# Nanobody substitutions at a helical surface of a bacterial carrier protein

A surface that mixes exposed hydrocarbon with charged groups poses a chemical problem: a binder must cover the nonpolar parts without stripping water from charges it cannot pair. On this target, a bacterial carrier domain-containing protein, phenylalanine, isoleucine and methionine side chains lay among acidic and basic residues on helices and adjoining loops.

Target sequence: MIPLKEQIRAFVVESFLFGDTTRTIADDASLIENDIIDSTGILELVTFVEDSFGITVGDAEILPANFDSISKVAAFIASKRSATGPIAAVA

Starting nanobody: QVQLQESGGGLVQPGGSLRLSCAASGGTLRNGLSSWVRQAPGEGREWVSSILGRFGVLFYADSVKGRFTIARDNVKNTLYLLMDSLKSDDTAVYYCAKEEYTAEVGDQIHWGQGTQVTVSS

A model of the two together, with the target as the first chain:
Amino acid sequence: MIPLKEQIRAFVVESFLFGDTTRTIADDASLIENDIIDSTGILELVTFVEDSFGITVGDAEILPANFDSISKVAAFIASKRSATGPIAAVA
Amino acid sequence: QVQLQESGGGLVQPGGSLRLSCAASGGTLRNGLSSWVRQAPGEGREWVSSILGRFGVLFYADSVKGRFTIARDNVKNTLYLLMDSLKSDDTAVYYCAKEEYTAEVGDQIHWGQGTQVTVSS
Repeated sequence: MIPLKEQIRAFVVESFLFGDTTRTIADDASLIENDIIDSTGILELVTFVEDSFGITVGDAEILPANFDSISKVAAFIASKRSATGPIAAVA
Repeated sequence: QVQLQESGGGLVQPGGSLRLSCAASGGTLRNGLSSWVRQAPGEGREWVSSILGRFGVLFYADSVKGRFTIARDNVKNTLYLLMDSLKSDDTAVYYCAKEEYTAEVGDQIHWGQGTQVTVSS
């Protein structure tokens, strides 16, 4: 289906660039330093991640290391899904 | 678990239009990724279009851009594909699919049974 990074990119373009597809965002580009998102934008991005990918983001996990680029968001989602699989419940 | 049932397929002439429906039960289409995927005879499945999350971010394959429109009715819990300007190479079985993730089960994809679309002169 659609690659995870492309799902994230589409949301960022729609929500923070107002649909401007002529503006290129590199996968590793800082969303904060490029003025694409601010503190309110971070919270919208967290909501999008929880809603779209079925994961829970704790307050301590809302960090630039997890959310400051398309690549970081994709890696964070992947790490959350790996850690919560059914096998993790087996002692 | 979400269950999906497609309808609205049929025989249509080139240049014609159809609207496919995918009724969901046992789960919601409001979150996660909901998709249309098609399979022509003797070929693999080809992704067509998707709608993502409650924000409704839309995606289209290049082969259908400008001709197909994906839509979702959250009240009826139904996914639609409006197909215009149909061509013979749009002939396929069309499936709807719902991707879900839960902590208990992990990643899952749920498929409908499919509806046949035939575009023939």

All structures and binding effects described here were calculated, and only experiments could confirm them. Each mutant was made from and compared with the working design, meaning the best design up to that point.

In the starting model, the nanobody's CDR2 loop covered target Phe11 and Phe48, its framework met target Ile2, and CDR3 reached target Ile55 and Arg81. Residues are numbered sequentially along each chain, not by an antibody scheme.

## Val105→Phe

Binder Val105, in CDR3, had no persistent contact with the target. With phenylalanine there, predicted binding was essentially unchanged, and valine was kept. The ring found no steady partner either, so its extra nonpolar surface probably went unused.

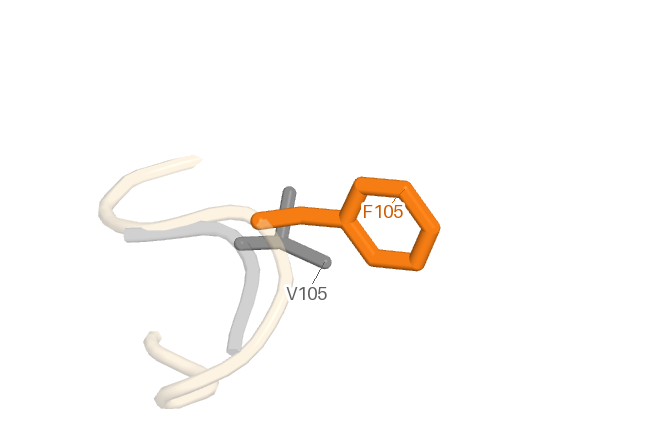
Val105→Phe, with the old binder overlaid on the new pose, the old side chain gray and the new one orange; target residues, blue in close-ups, are too distant to appear. Throughout, dashed lines are the polar contacts of just the one model drawn; the discussion ignores those that don't recur across predictions.

## Gly32→Ser

In CDR1, binder Gly32 grazed target Asp51 and Ser52. The serine mutant scored level with the working design and was set aside. Its backbone formed a hydrogen bond with that of target Ser52, which may only have replaced a comparable bond to water.

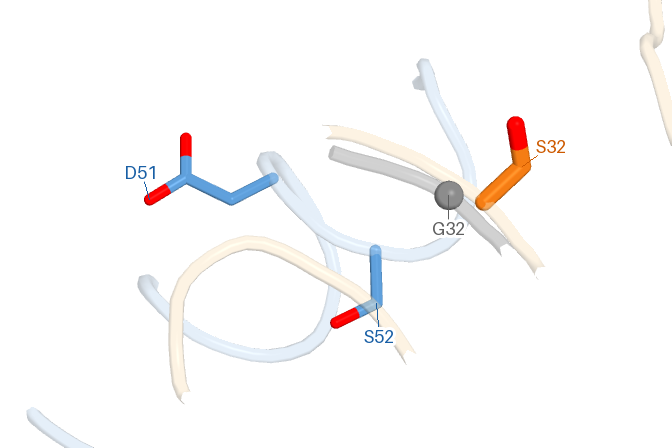
Gly32→Ser beside target Asp51 and Ser52.

## Arg54→Lys

Binder Arg54, in CDR2, lay against target Asp51 and hydrogen-bonded to it through the binder backbone. Lysine made no appreciable difference to predicted binding, so arginine stayed. The lysine still touched Asp51 and formed a salt bridge with it, but the backbone bond was gone, suggesting a roughly even trade.

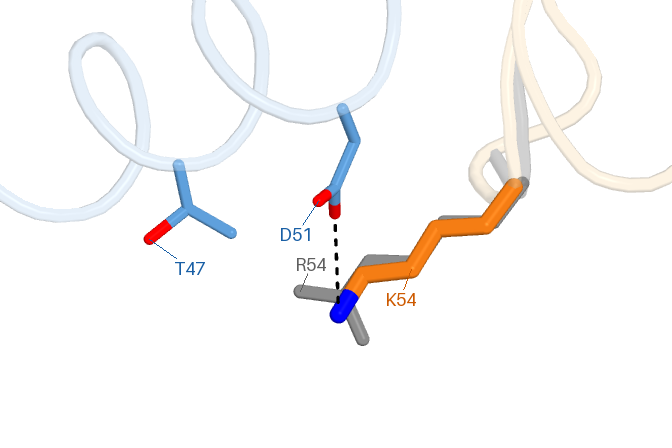
Arg54→Lys with target Thr47 and Asp51.

## Gly32→Lys

Lysine replaced binder Gly32, which lightly touched target Asp51 and Ser52. Predicted binding was reduced, and glycine was retained. The mutant could not be placed reliably on the target, so contacts offered no explanation. A positive charge may be poorly accommodated here despite the nearby aspartate.

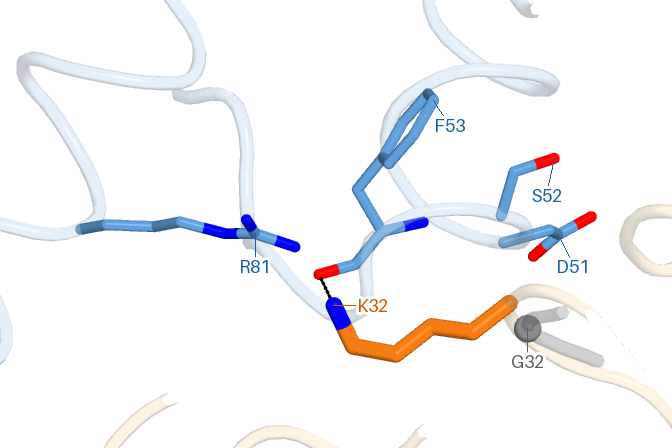
Gly32→Lys with target Asp51, Ser52, Phe53 and Arg81.

## Tyr101→Trp

Binder Tyr101, in CDR3, rested on target Ile55 and Arg81, with hydrogen bonds to target Thr84 and the Arg81 backbone. The tryptophan mutant scored far above the working design and took its place.

The indole gave up those hydrogen bonds but kept the packing and extended it to target Gly54 and Gly85. Elsewhere, binder Phe55 reached target Thr47, and binder Glu99 hydrogen-bonded to the backbone of target Met1. Glycines leave their backbone open to a flat ring, and this broader coverage probably outweighed the lost polar bonds.

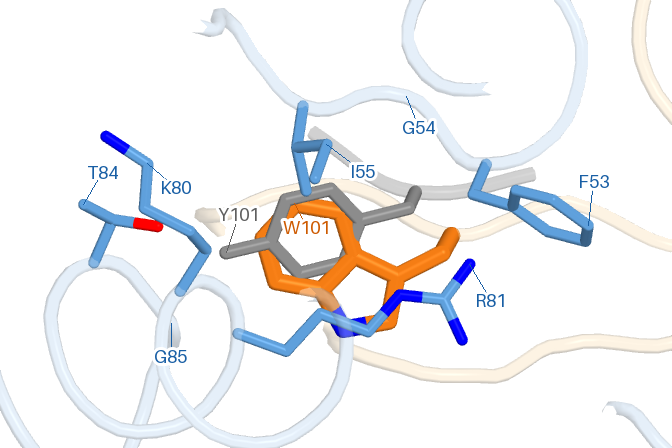
Tyr101→Trp among target residues including Gly54, Ile55, Arg81, Thr84 and Gly85.

## Val57→Leu

In CDR2, binder Val57 sat against target Ala10 and Phe11. Leucine left predicted binding about where it was and was not adopted. The longer side chain also reached target Glu14, while binder Phe55 lost target Thr47, so the gain and loss may have cancelled.

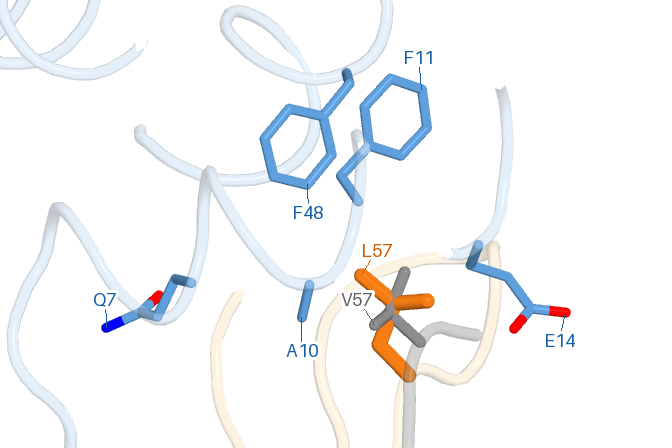
Val57→Leu with target Gln7, Ala10, Phe11, Glu14 and Phe48.

## Ala103→Glu

Binder Ala103, in CDR3, skimmed target Thr84, Gly85 and Pro86. By the model, the glutamate mutant was far less likely to bind, and it was discarded. Glutamate made no lasting target contact, binder Ser35 and Trp47 lost target Met1, and binder Trp101 lost target Gly54. A larger, charged group beside this uncharged segment may have shifted the whole nanobody.

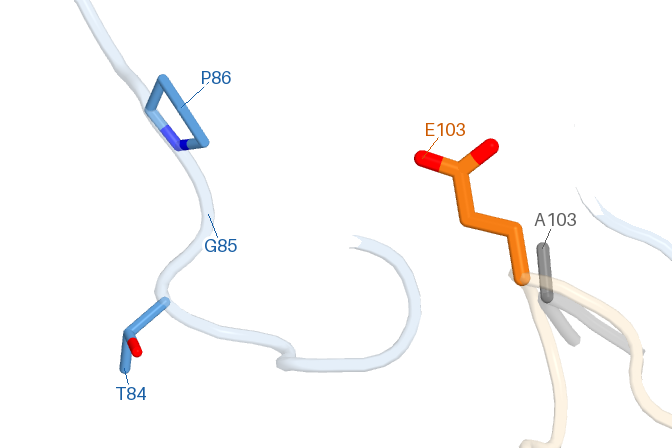
Ala103→Glu near target Thr84, Gly85 and Pro86.

## Trp101→Gln

The indole of binder Trp101 spanned target Gly54, Ile55, Arg81 and Gly85. Glutamine sharply reduced predicted binding, so tryptophan remained. No dependable bound arrangement emerged. Since tyrosine and especially tryptophan had packed here, the patch appeared to need a broad aromatic face, which a flexible amide cannot supply.

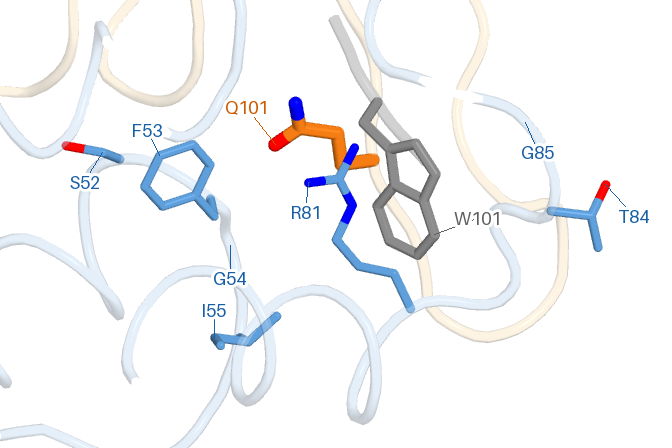
Trp101→Gln with target residues including Gly54, Ile55, Arg81 and Gly85.

## Phe55→Arg

Binder Phe55, in CDR2, nestled against target Phe11, Thr47 and Phe48. The arginine mutant scored far below the working design and was dropped. Its position on the target was uncertain, but the likely cost was losing ring-to-ring packing while bringing a strongly hydrated charge to a largely nonpolar patch.

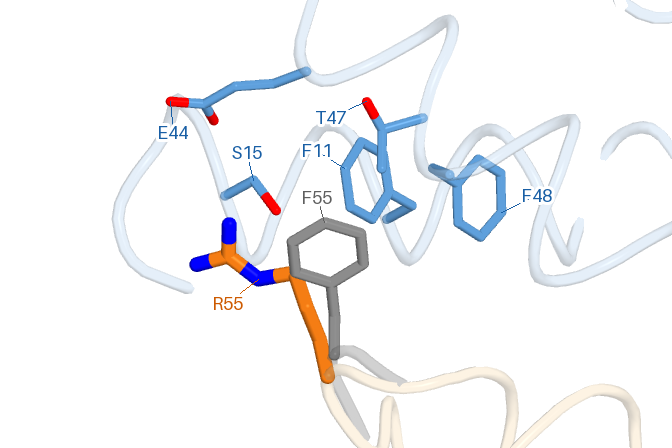
Phe55→Arg with target Phe11, Ser15, Glu44, Thr47 and Phe48.

## Val105→Ala

In the working design, binder Val105 now brushed target Pro86. Shortening it to alanine reduced predicted binding, and the substitution was not kept. Alanine made the same marginal contact, so the interface did not explain the loss. Some bulk here may help CDR3 hold its shape.

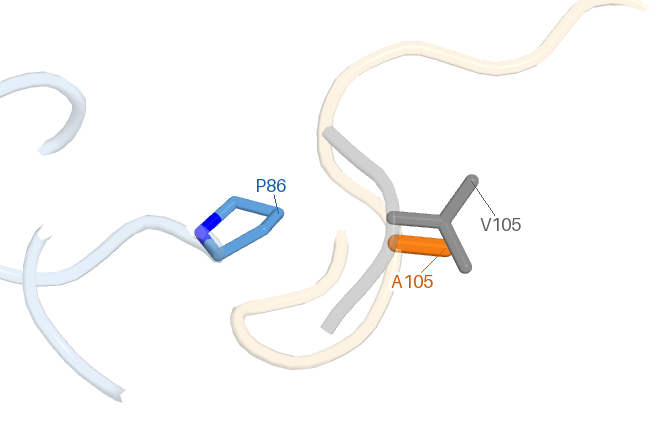
Val105→Ala beside target Pro86.

## Leu52→Ser

Binder Leu52, in CDR2, fitted against target Gln7, Phe48 and Ser52. Serine made the nanobody less likely to bind in the model, and leucine was retained. The new residue hydrogen-bonded to target Gln7, and binder Val37 gained contact with target Met1. These gains apparently could not repay the loss of leucine's packing, notably over target Phe48.

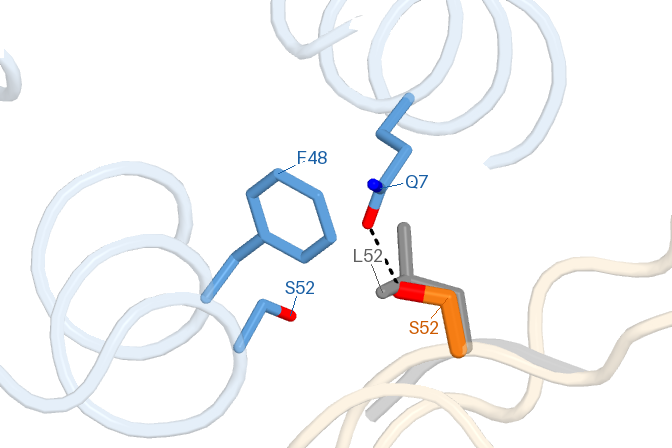
Binder Leu52→Ser with target Gln7, Phe48 and Ser52.

## Leu33→Met

In CDR1, binder Leu33 leaned on target Ile2. Predicted binding improved with methionine, and this mutant became the working design. Met33 touched target Gln7 as well as Ile2, and binder Arg54 gained target Thr47. Meanwhile, target Met1 lost its contacts with binder Ser35 and Glu99, including the hydrogen bond. The longer, unbranched side chain probably fitted this surface better, although the accompanying shifts may have contributed.

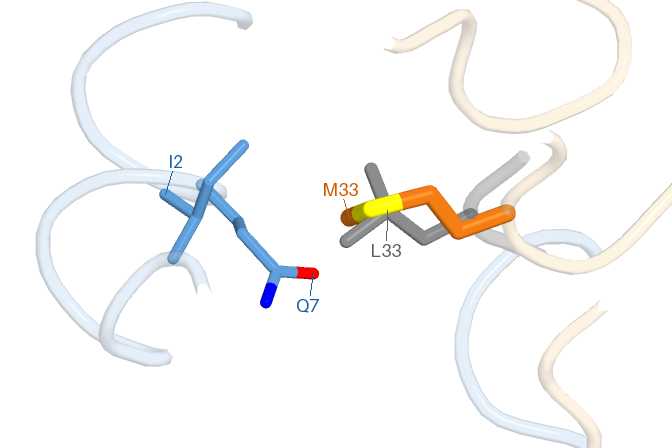
Leu33→Met with target Ile2 and Gln7.

## Gly106→Met

Binder Gly106, in CDR3, made only glancing contact with target Pro86. Methionine greatly reduced predicted binding and was rejected. The model gave no trustworthy complex to inspect. There may have been no room for a side chain, or the loop may have needed backbone angles that favor glycine.

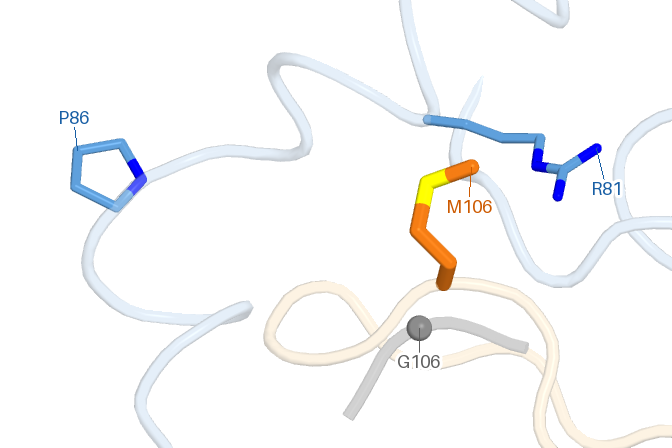
Gly106→Met with target Arg81 and Pro86.

## Gly53→Arg

In CDR2, binder Gly53 lay just within reach of target Ser52. With arginine, the mutant scored far below the working design, so glycine stayed. Arginine found no stable partner, and its binder neighbors lost contacts: Leu52 with target Ser52, and Arg54 with target Thr47. Binder Ser35 and Glu99 regained target Met1, and binder Trp101 reached target Thr84. The added bulk may have tilted CDR2 away from the target.

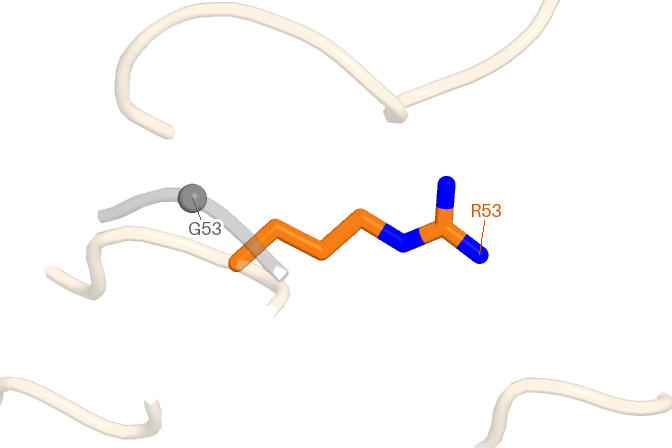
Gly53→Arg, with the old binder overlaid on the new pose and no target residue near enough to draw.

## Gly32→Gln

By this stage, binder Gly32 shared a backbone-to-backbone hydrogen bond with target Asp51. The glutamine mutant was more likely to bind, by the model, and was carried forward. Gln32 kept that bond and added packing against target Ser52. Binder Phe55 gained target Glu44, while binder Arg54 lost target Thr47.

Glutamine may have offered more reach than serine without the charge of lysine. Those substitutions had been made in an earlier working design, however, so the comparison was indirect.

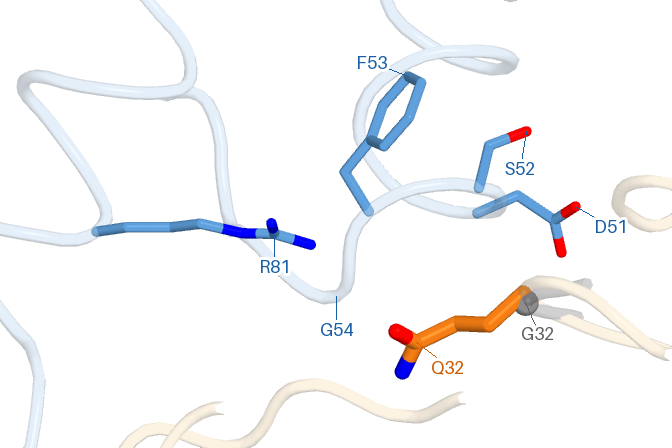
Gly32→Gln with target Asp51, Ser52, Phe53, Gly54 and Arg81.

## Val105→His

Binder Val105 remained at the fringe of target Pro86. Predicted binding held steady with histidine, and valine was kept. The contact stayed marginal. Together with the phenylalanine and alanine results, this suggested that the position needed some bulk but gained nothing beyond that of valine.

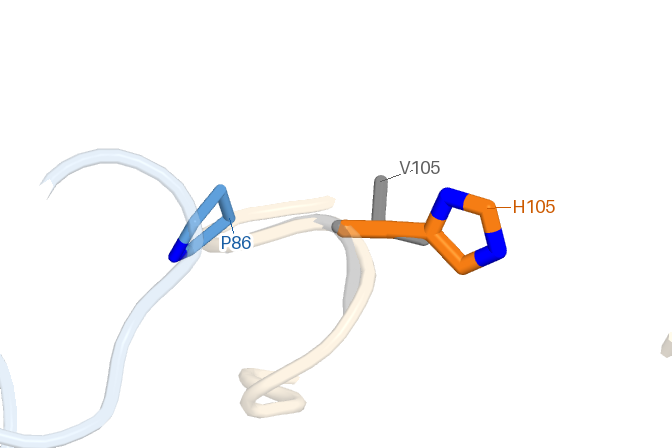
Val105→His beside target Pro86.

## Val57→Ile

Binder Val57 still covered target Ala10 and Phe11. The isoleucine mutant scored on a par with the working design and was not taken up. It preserved these contacts and extended to target Phe48. As with leucine, extra reach brought no clear benefit, perhaps because valine already buried the useful surface.

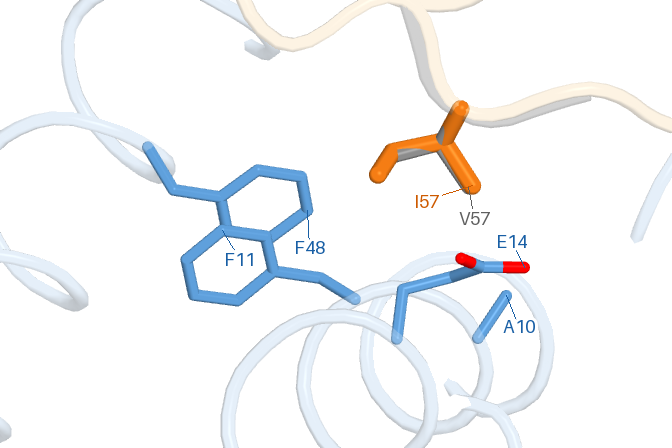
Val57→Ile with target Ala10, Phe11, Glu14 and Phe48.

## Gly32→Gln, Leu33→Met and Tyr101→Trp together

The best design carried these three substitutions. It scored far above the starting nanobody, and its interface was modelled with confidence.

Final sequence: QVQLQESGGGLVQPGGSLRLSCAASGGTLRNQMSSWVRQAPGEGREWVSSILGRFGVLFYADSVKGRFTIARDNVKNTLYLLMDSLKSDDTAVYYCAKEEWTAEVGDQIHWGQGTQVTVSS

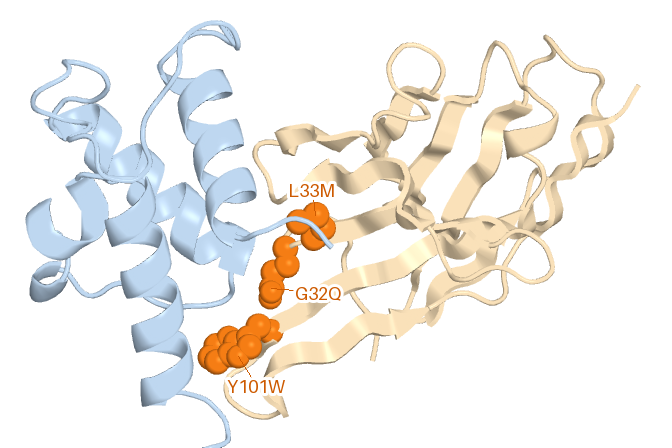
The final complex, with the target pale blue, the binder pale orange, and the binder's Gln32, Met33 and Trp101 side chains as orange spheres.

The predictions favored a binder with two aromatic anchors: Trp101 across target Gly54, Ile55, Arg81 and Gly85, and Phe55 against target Phe11 and Phe48. Aliphatic binder residues at 52 and 57 filled out the latter patch. In CDR1, the model preferred a flexible methionine at 33, against target Ile2 and Gln7, and a neutral glutamine at 32, beside target Asp51 and Ser52. Binder Trp47 and Phe59 helped cover the target's N-terminal region, and salt bridges joined binder Arg54 to target Asp51 and binder Asp107 to target Arg81. Of these supporting residues, only Arg54 was varied, and lysine served about equally well.

The predictions disfavored replacing binder Leu52, Phe55 or Trp101 with the polar or charged residues tried, adding bulk at Gly53 or Gly106, trimming Val105, and placing lysine at 32 or glutamate at 103. Overall, they favored close packing over added hydrogen bonds, with charges kept where the target offered a partner.